A lone tryptophan sat in a loop of the binding site on this target, a HeH/LEM domain-containing protein. Around it lay a phenylalanine and a valine on a strand, and a helix bearing aspartates, a leucine, an arginine and an asparagine.

Target sequence: MRTFKWSNEDETFQVDDSTGGGKDTCSDLLRNGAVEIKASKKESPTMSWKINDIREYLADNDVDYDRGDSKKELLARL

Starting design, a 90-residue minibinder: GRRMTPEDYREAAEAVYGPYGPESDRIMRRVADKAVDYPPDSPERHLVRVALRLYAVARPPGSMSEEQREAARAKVLELGRAAQEAEAAQ

In silico complex, binder last:
Amino acid sequence: MRTFKWSNEDETFQVDDSTGGGKDTCSDLLRNGAVEIKASKKESPTMSWKINDIREYLADNDVDYDRGDSKKELLARL
Amino acid sequence: GRRMTPEDYREAAEAVYGPYGPESDRIMRRVADKAVDYPPDSPERHLVRVALRLYAVARPPGSMSEEQREAARAKVLELGRAAQEAEAAQ
């Protein structure tokens, strides 16, 4: 399953990409301006993560942080 | 050709209604490919965006009732009429 939205809309929708027809639909959506939502956004960071992986998650979600932040401080910015 | 025709709109509407398979896939690919050549804000691009979303949601087995598929077909036909009217007014 791949998730898309139109750039000017908030509502998302899923495409079953297990078939050739589904893969083609994904390609056609992208060519027509759809934005793909990455599945990695669904997993939230925890204290068990390495600190640089938490930093990467924040950056990927456009959340600012201080280079001196601890893990606890990084997670509090979510 | 490379331009949308009244038949393209009719076939896209039937494709979102079903049945879903290689023929409906081919139809959706053809109209999606033609739409790329239109301005992003054109009624033709709008139709294809709506139709692609409806097709993506409808294609998995059992995802839509007959009433929902009928509504999807009607919506695509409505947008096709709007696109044809806009072209005629140019």

The binder met the target's helix with its second and third helices, the third also reaching Trp6, Phe13 and Val15 of the target. Each variant carried one replacement in the binder and was compared with the incumbent, the best design up to that point. Every structure and binding effect here was computed from modelled interfaces, and none was measured.

## Leucine at 56

With leucine in place of Ala56, the variant came out far behind in the prediction. The alanine, on helix 3, had rested against the target's Val15, whereas the variant could not be placed reliably. There was probably too little room for leucine.

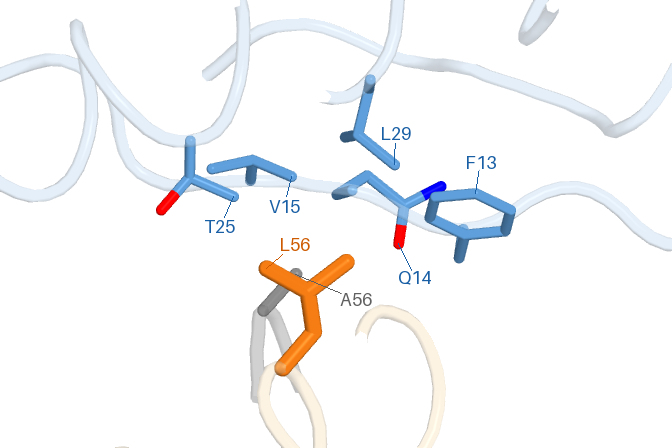
Leucine in place of Ala56 near Phe13, Val15 and Leu29 of the target, with the old side chain gray, the new one orange and target residues blue. Here and below, any dashes link polar atoms that lie close in one sampled model; the text goes by what most predictions agree on, which may be fewer bonds.

## Serine at 49

Serine in place of Arg49 reduced predicted binding. The arginine had lain against the target's Trp6, and no dependable complex emerged without it. Serine was presumably too short to cover the indole ring.

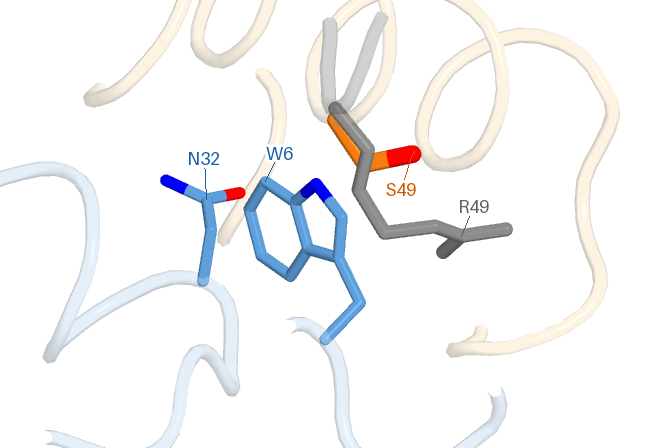
Serine in place of Arg49, with the target's Trp6 and Asn32.

## Tyrosine at 49

Tyrosine in place of Arg49 was predicted to destabilize the complex severely. The binding mode was again uncertain, but bulk alone evidently did not suffice. The target's Trp6 may have favored a flexible, positively charged neighbor over a rigid ring.

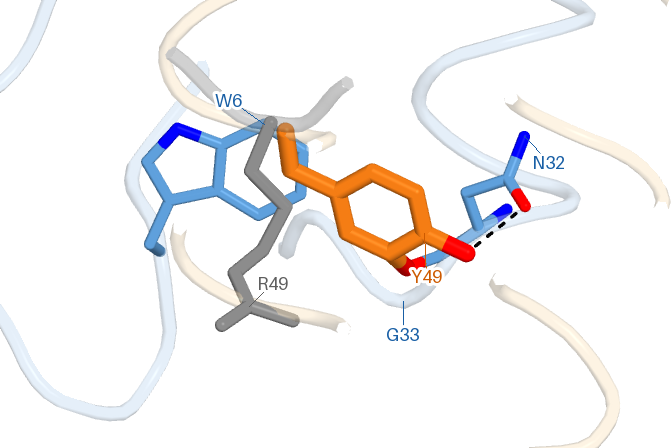
Tyrosine in place of Arg49, with the target's Trp6, Asn32 and Gly33.

## Asparagine at 48

The variant with asparagine in place of Val48 underperformed in silico. The valine had only grazed the target's Asn32, so lost contact hardly explained why the variant found no clear placement. A polar side chain may have disturbed the packing of helix 3 within the binder.

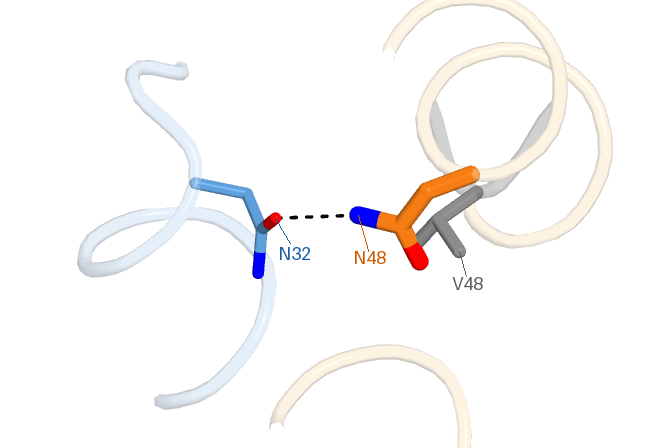
Asparagine in place of Val48, beside the target's Asn32.

## Leucine at 36

Leucine in place of Val36 left predicted binding essentially unchanged. On helix 2, the valine had leaned on the target's Arg31. Leucine kept that contact and added the target's Asn32, while the binder's Arg59 settled against the target's Gly21. The extra contacts brought no clear gain, and valine stayed.

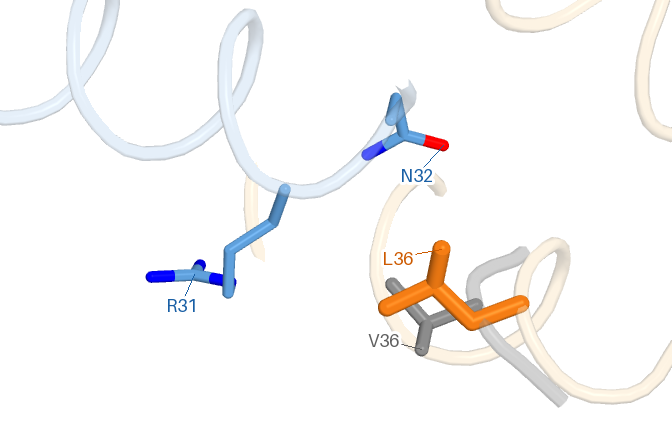
Leucine in place of Val36, with the target's Arg31 and Asn32.

## Glutamine at 53

Glutamine in place of Arg53 greatly improved predicted binding. From helix 3, the arginine had formed salt bridges with the target's Glu9 and Glu11 and packed against Glu11 and Phe13. Glutamine gave up the glutamates, kept Phe13, and both touched and hydrogen-bonded to the target's Trp6. Exposed salt bridges are often worth little in water, and a neutral amide fitted against the aromatics was probably worth more. This variant became the incumbent.

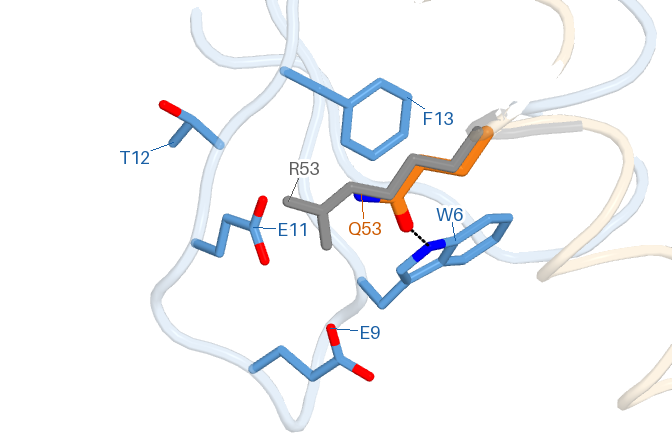
Glutamine in place of Arg53, with the target's Trp6, Glu9, Glu11 and Phe13.

## Lysine at 49

With lysine in place of Arg49, the variant came out about level in the prediction. In the incumbent, the arginine covered the target's Trp6 and hydrogen-bonded to the backbone of its Asn32. Lysine kept only the tryptophan contact, suggesting that a long cationic side chain on the ring mattered more than that bond. Arginine was retained.

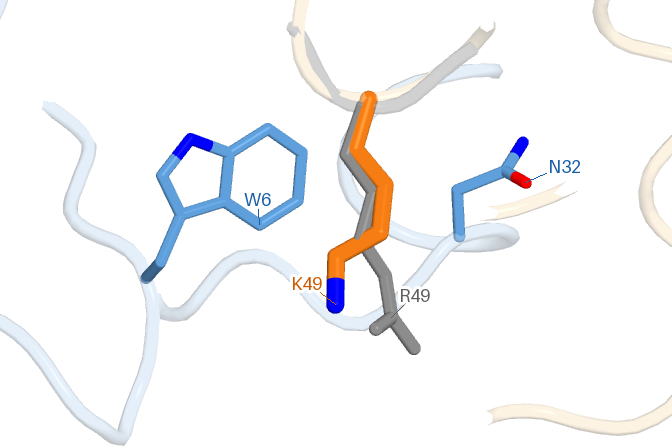
Lysine in place of Arg49, with the target's Trp6 and Asn32.

## Tyrosine at 59

Tyrosine in place of Arg59 gave a variant predicted to bind much more weakly. The arginine had only brushed the target's Thr19 and Gly21, and tyrosine pressed against Gly21. Elsewhere, like charges drew together: the binder's Arg29 near the target's Arg31, and the binder's Asp33 near the target's Asp28. The ring may have nudged the binder into a poorer electrostatic fit.

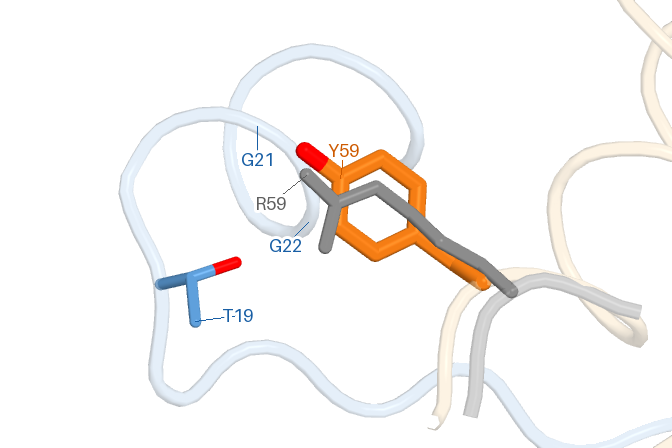
Tyrosine in place of Arg59, with the target's Thr19, Gly21 and Gly22.

## Asparagine at 52

Predicted binding fell sharply with asparagine in place of Leu52. The leucine had nestled among Asp28, Leu29 and Asn32 of the target's helix, and the variant had no trustworthy docked structure. A polar amide probably could not supply that central hydrophobic contact.

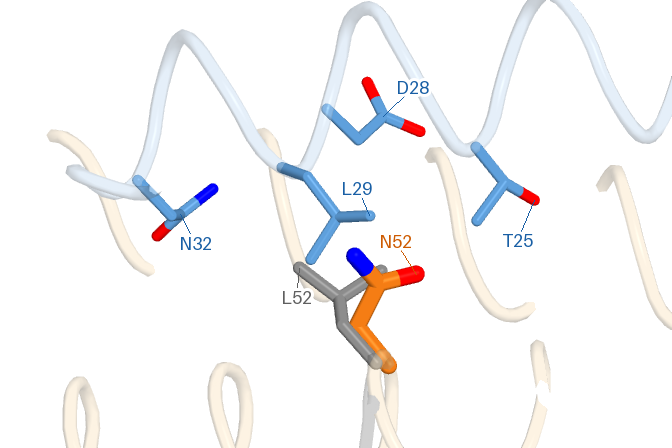
Asparagine in place of Leu52, laid onto the earlier design's pose, with the target's Thr25, Asp28, Leu29 and Asn32.

## Proline at 32

Proline in place of Ala32 was predicted to be strongly destabilizing to the complex. The alanine had sat against the target's Asp28, with a backbone hydrogen bond to the target's Asn32. The variant's position was unresolved, but proline lacks a backbone NH and probably distorted helix 2 at this close approach.

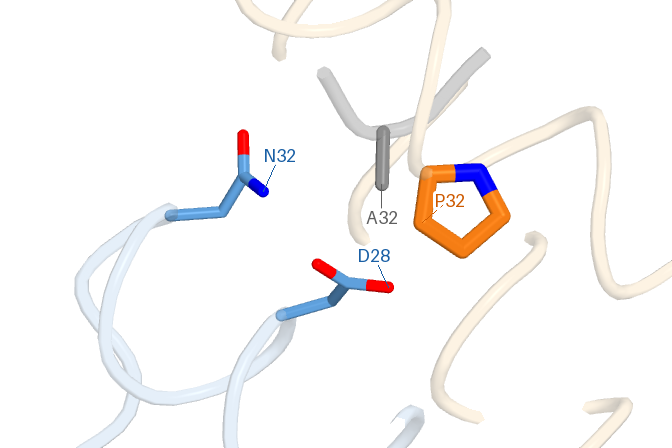
Proline in place of Ala32, with the target's Asp28 and Asn32.

## Alanine at 36

The variant with alanine in place of Val36 underperformed by a wide margin in silico. Alanine still touched the target's Arg31. Meanwhile the binder's Arg45 packed against the target's Asn32, and the binder's Asp33 came near the like-charged Asp28 of the target. Since leucine had been tolerated, the position seemed to need some hydrophobic bulk to keep the helices in register.

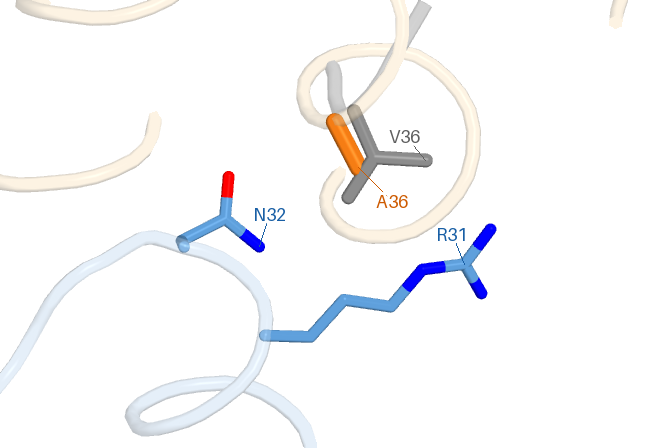
Alanine in place of Val36, with the target's Arg31 and Asn32.

## Glutamine at 29

Glutamine in place of Arg29 put the variant far behind in the prediction. From helix 2, the arginine had made salt bridges with the target's Asp24 and Asp28. Glutamine still packed against Asp24 and hydrogen-bonded to it, but no longer engaged Asp28, which may have been the more valuable partner.

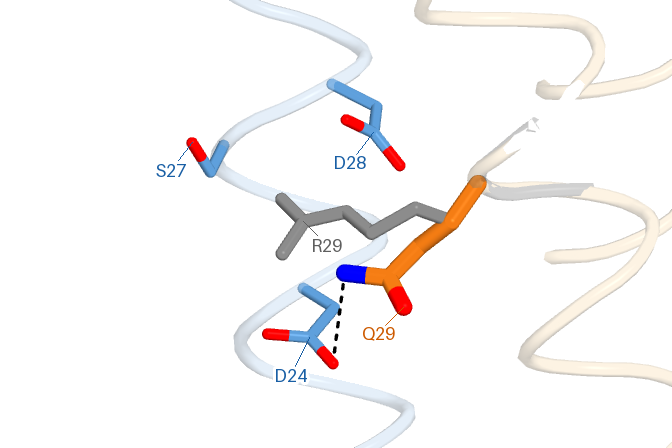
Glutamine in place of Arg29, with the target's Asp24, Ser27 and Asp28.

## Aspartate at 32

Aspartate in place of Ala32 greatly reduced predicted binding. No convincing complex was modelled. Where the alanine's methyl group had met the target's Asp28, a larger, negatively charged side chain would be expected to bring both crowding and repulsion.

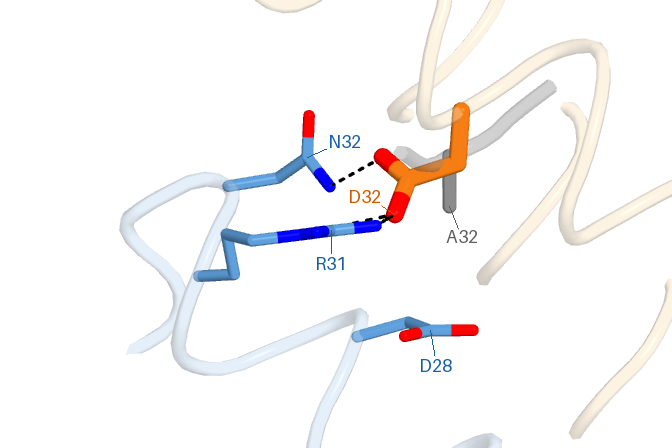
Aspartate in place of Ala32, with the target's Asp28, Arg31 and Asn32.

## Valine at 56

With valine in place of Ala56, the binder was predicted to bind more weakly. Valine kept the contact with the target's Val15, but the binder's Arg29 moved near the target's Arg31, bringing positive charges together. Even this modest enlargement may have shifted the binder, and valine also suits a helix less well than alanine.

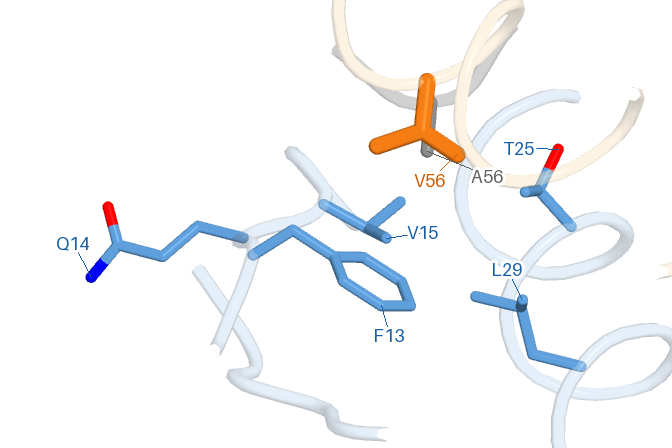
Valine in place of Ala56, with the target's Phe13, Val15, Thr25 and Leu29.

## Histidine at 29

The variant with histidine in place of Arg29 outperformed the incumbent in silico. The arginine's salt bridges to the target's Asp24 and Asp28 gave way to a ring that lay against Asp28 and hydrogen-bonded to it. Alongside the glutamine result, this suggested that a close fit to Asp28 counted for more than a full positive charge. The variant, which also carried Gln53, became the incumbent.

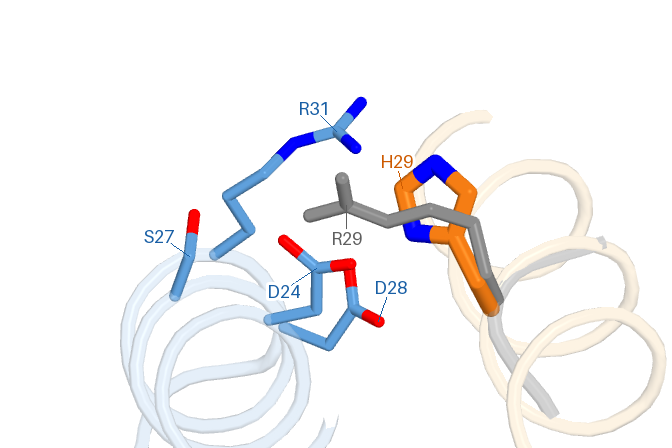
Histidine in place of Arg29, with the target's Asp24, Asp28 and Arg31.

## Serine at 28

Serine in place of Met28 was predicted to destabilize the complex substantially. The methionine had made only glancing contact with the target's Asp28, so the interface did not explain why the variant lacked a reliable placement. Methionine may instead have supported helix 2 within the binder.

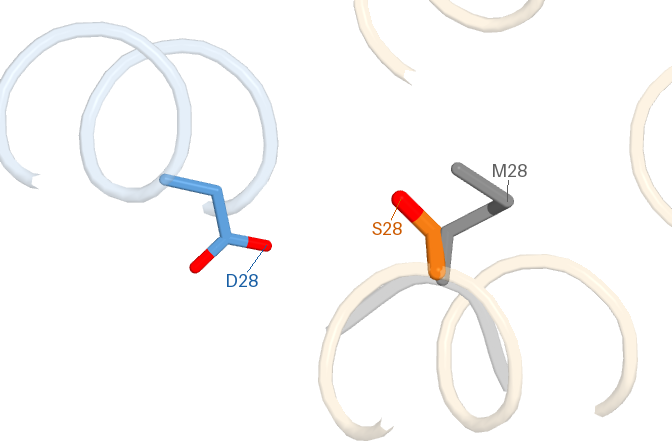
Serine in place of Met28, beside the target's Asp28.

## Methionine at 56

Predicted binding dropped steeply with methionine in place of Ala56. As with leucine, no credible arrangement of the complex emerged. Flexibility did not make up for size, which again pointed to a tight space against the target's Val15.

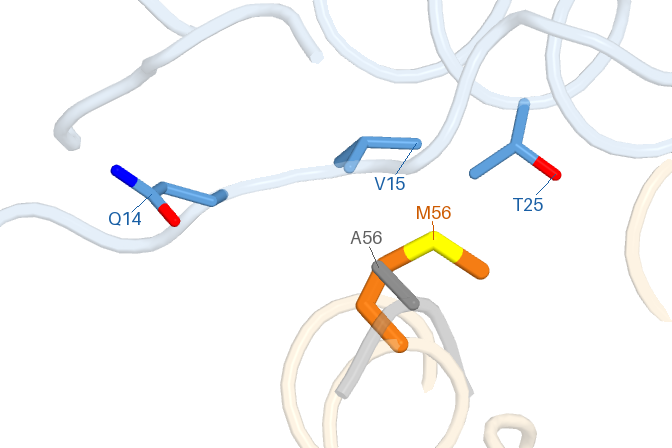
Methionine in place of Ala56, with the target's Gln14, Val15 and Thr25.

## Asparagine at 29

With asparagine in place of His29, the variant came out behind in the prediction. Asparagine preserved the hydrogen bond to the target's Asp28 but lost the packing against it. The histidine ring therefore seemed to contribute through its shape as well as its polarity.

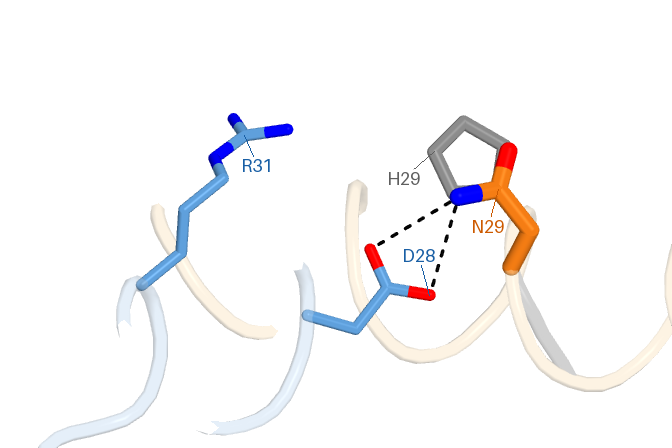
Asparagine in place of His29, with the target's Asp28 and Arg31.

## What the target favored

The best design carried glutamine in place of Arg53 and histidine in place of Arg29. It came out far ahead of the starting design in the prediction, with a confidently modelled interface.

Final design: GRRMTPEDYREAAEAVYGPYGPESDRIMHRVADKAVDYPPDSPERHLVRVALQLYAVARPPGSMSEEQREAARAKVLELGRAAQEAEAAQ

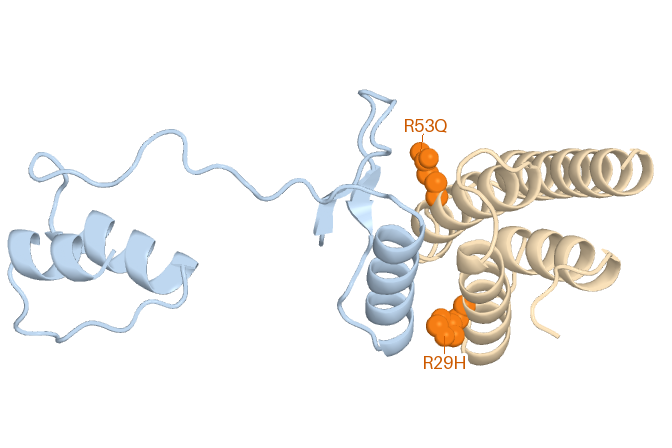
The whole final complex, with the target pale blue, the binder pale orange and the side chains that differ from the start as orange spheres.

On the binder's helix 3, the predictions favored a long cationic side chain at 49 against the target's Trp6, and glutamine at 53 bonding to that tryptophan and touching Phe13. They also favored leucine at 52 against the target's helix, and nothing larger than alanine at 56, facing the target's Val15.

On helix 2, they favored histidine at 29 and alanine at 32, both against the target's Asp28, with valine or leucine at 36 against its Arg31. The binder's Asp33 paired with that arginine and its Arg45 hydrogen-bonded to the target's Asn32, although neither was tested by replacement.

The predictions argued against proline or negative charge at binder position 32, alanine at 36, serine or tyrosine at 49, a polar amide at 52, and shifts that brought like charges together. They also favored keeping Met28, Val48 and Arg59, each of which was costly to replace despite having little contact with the target.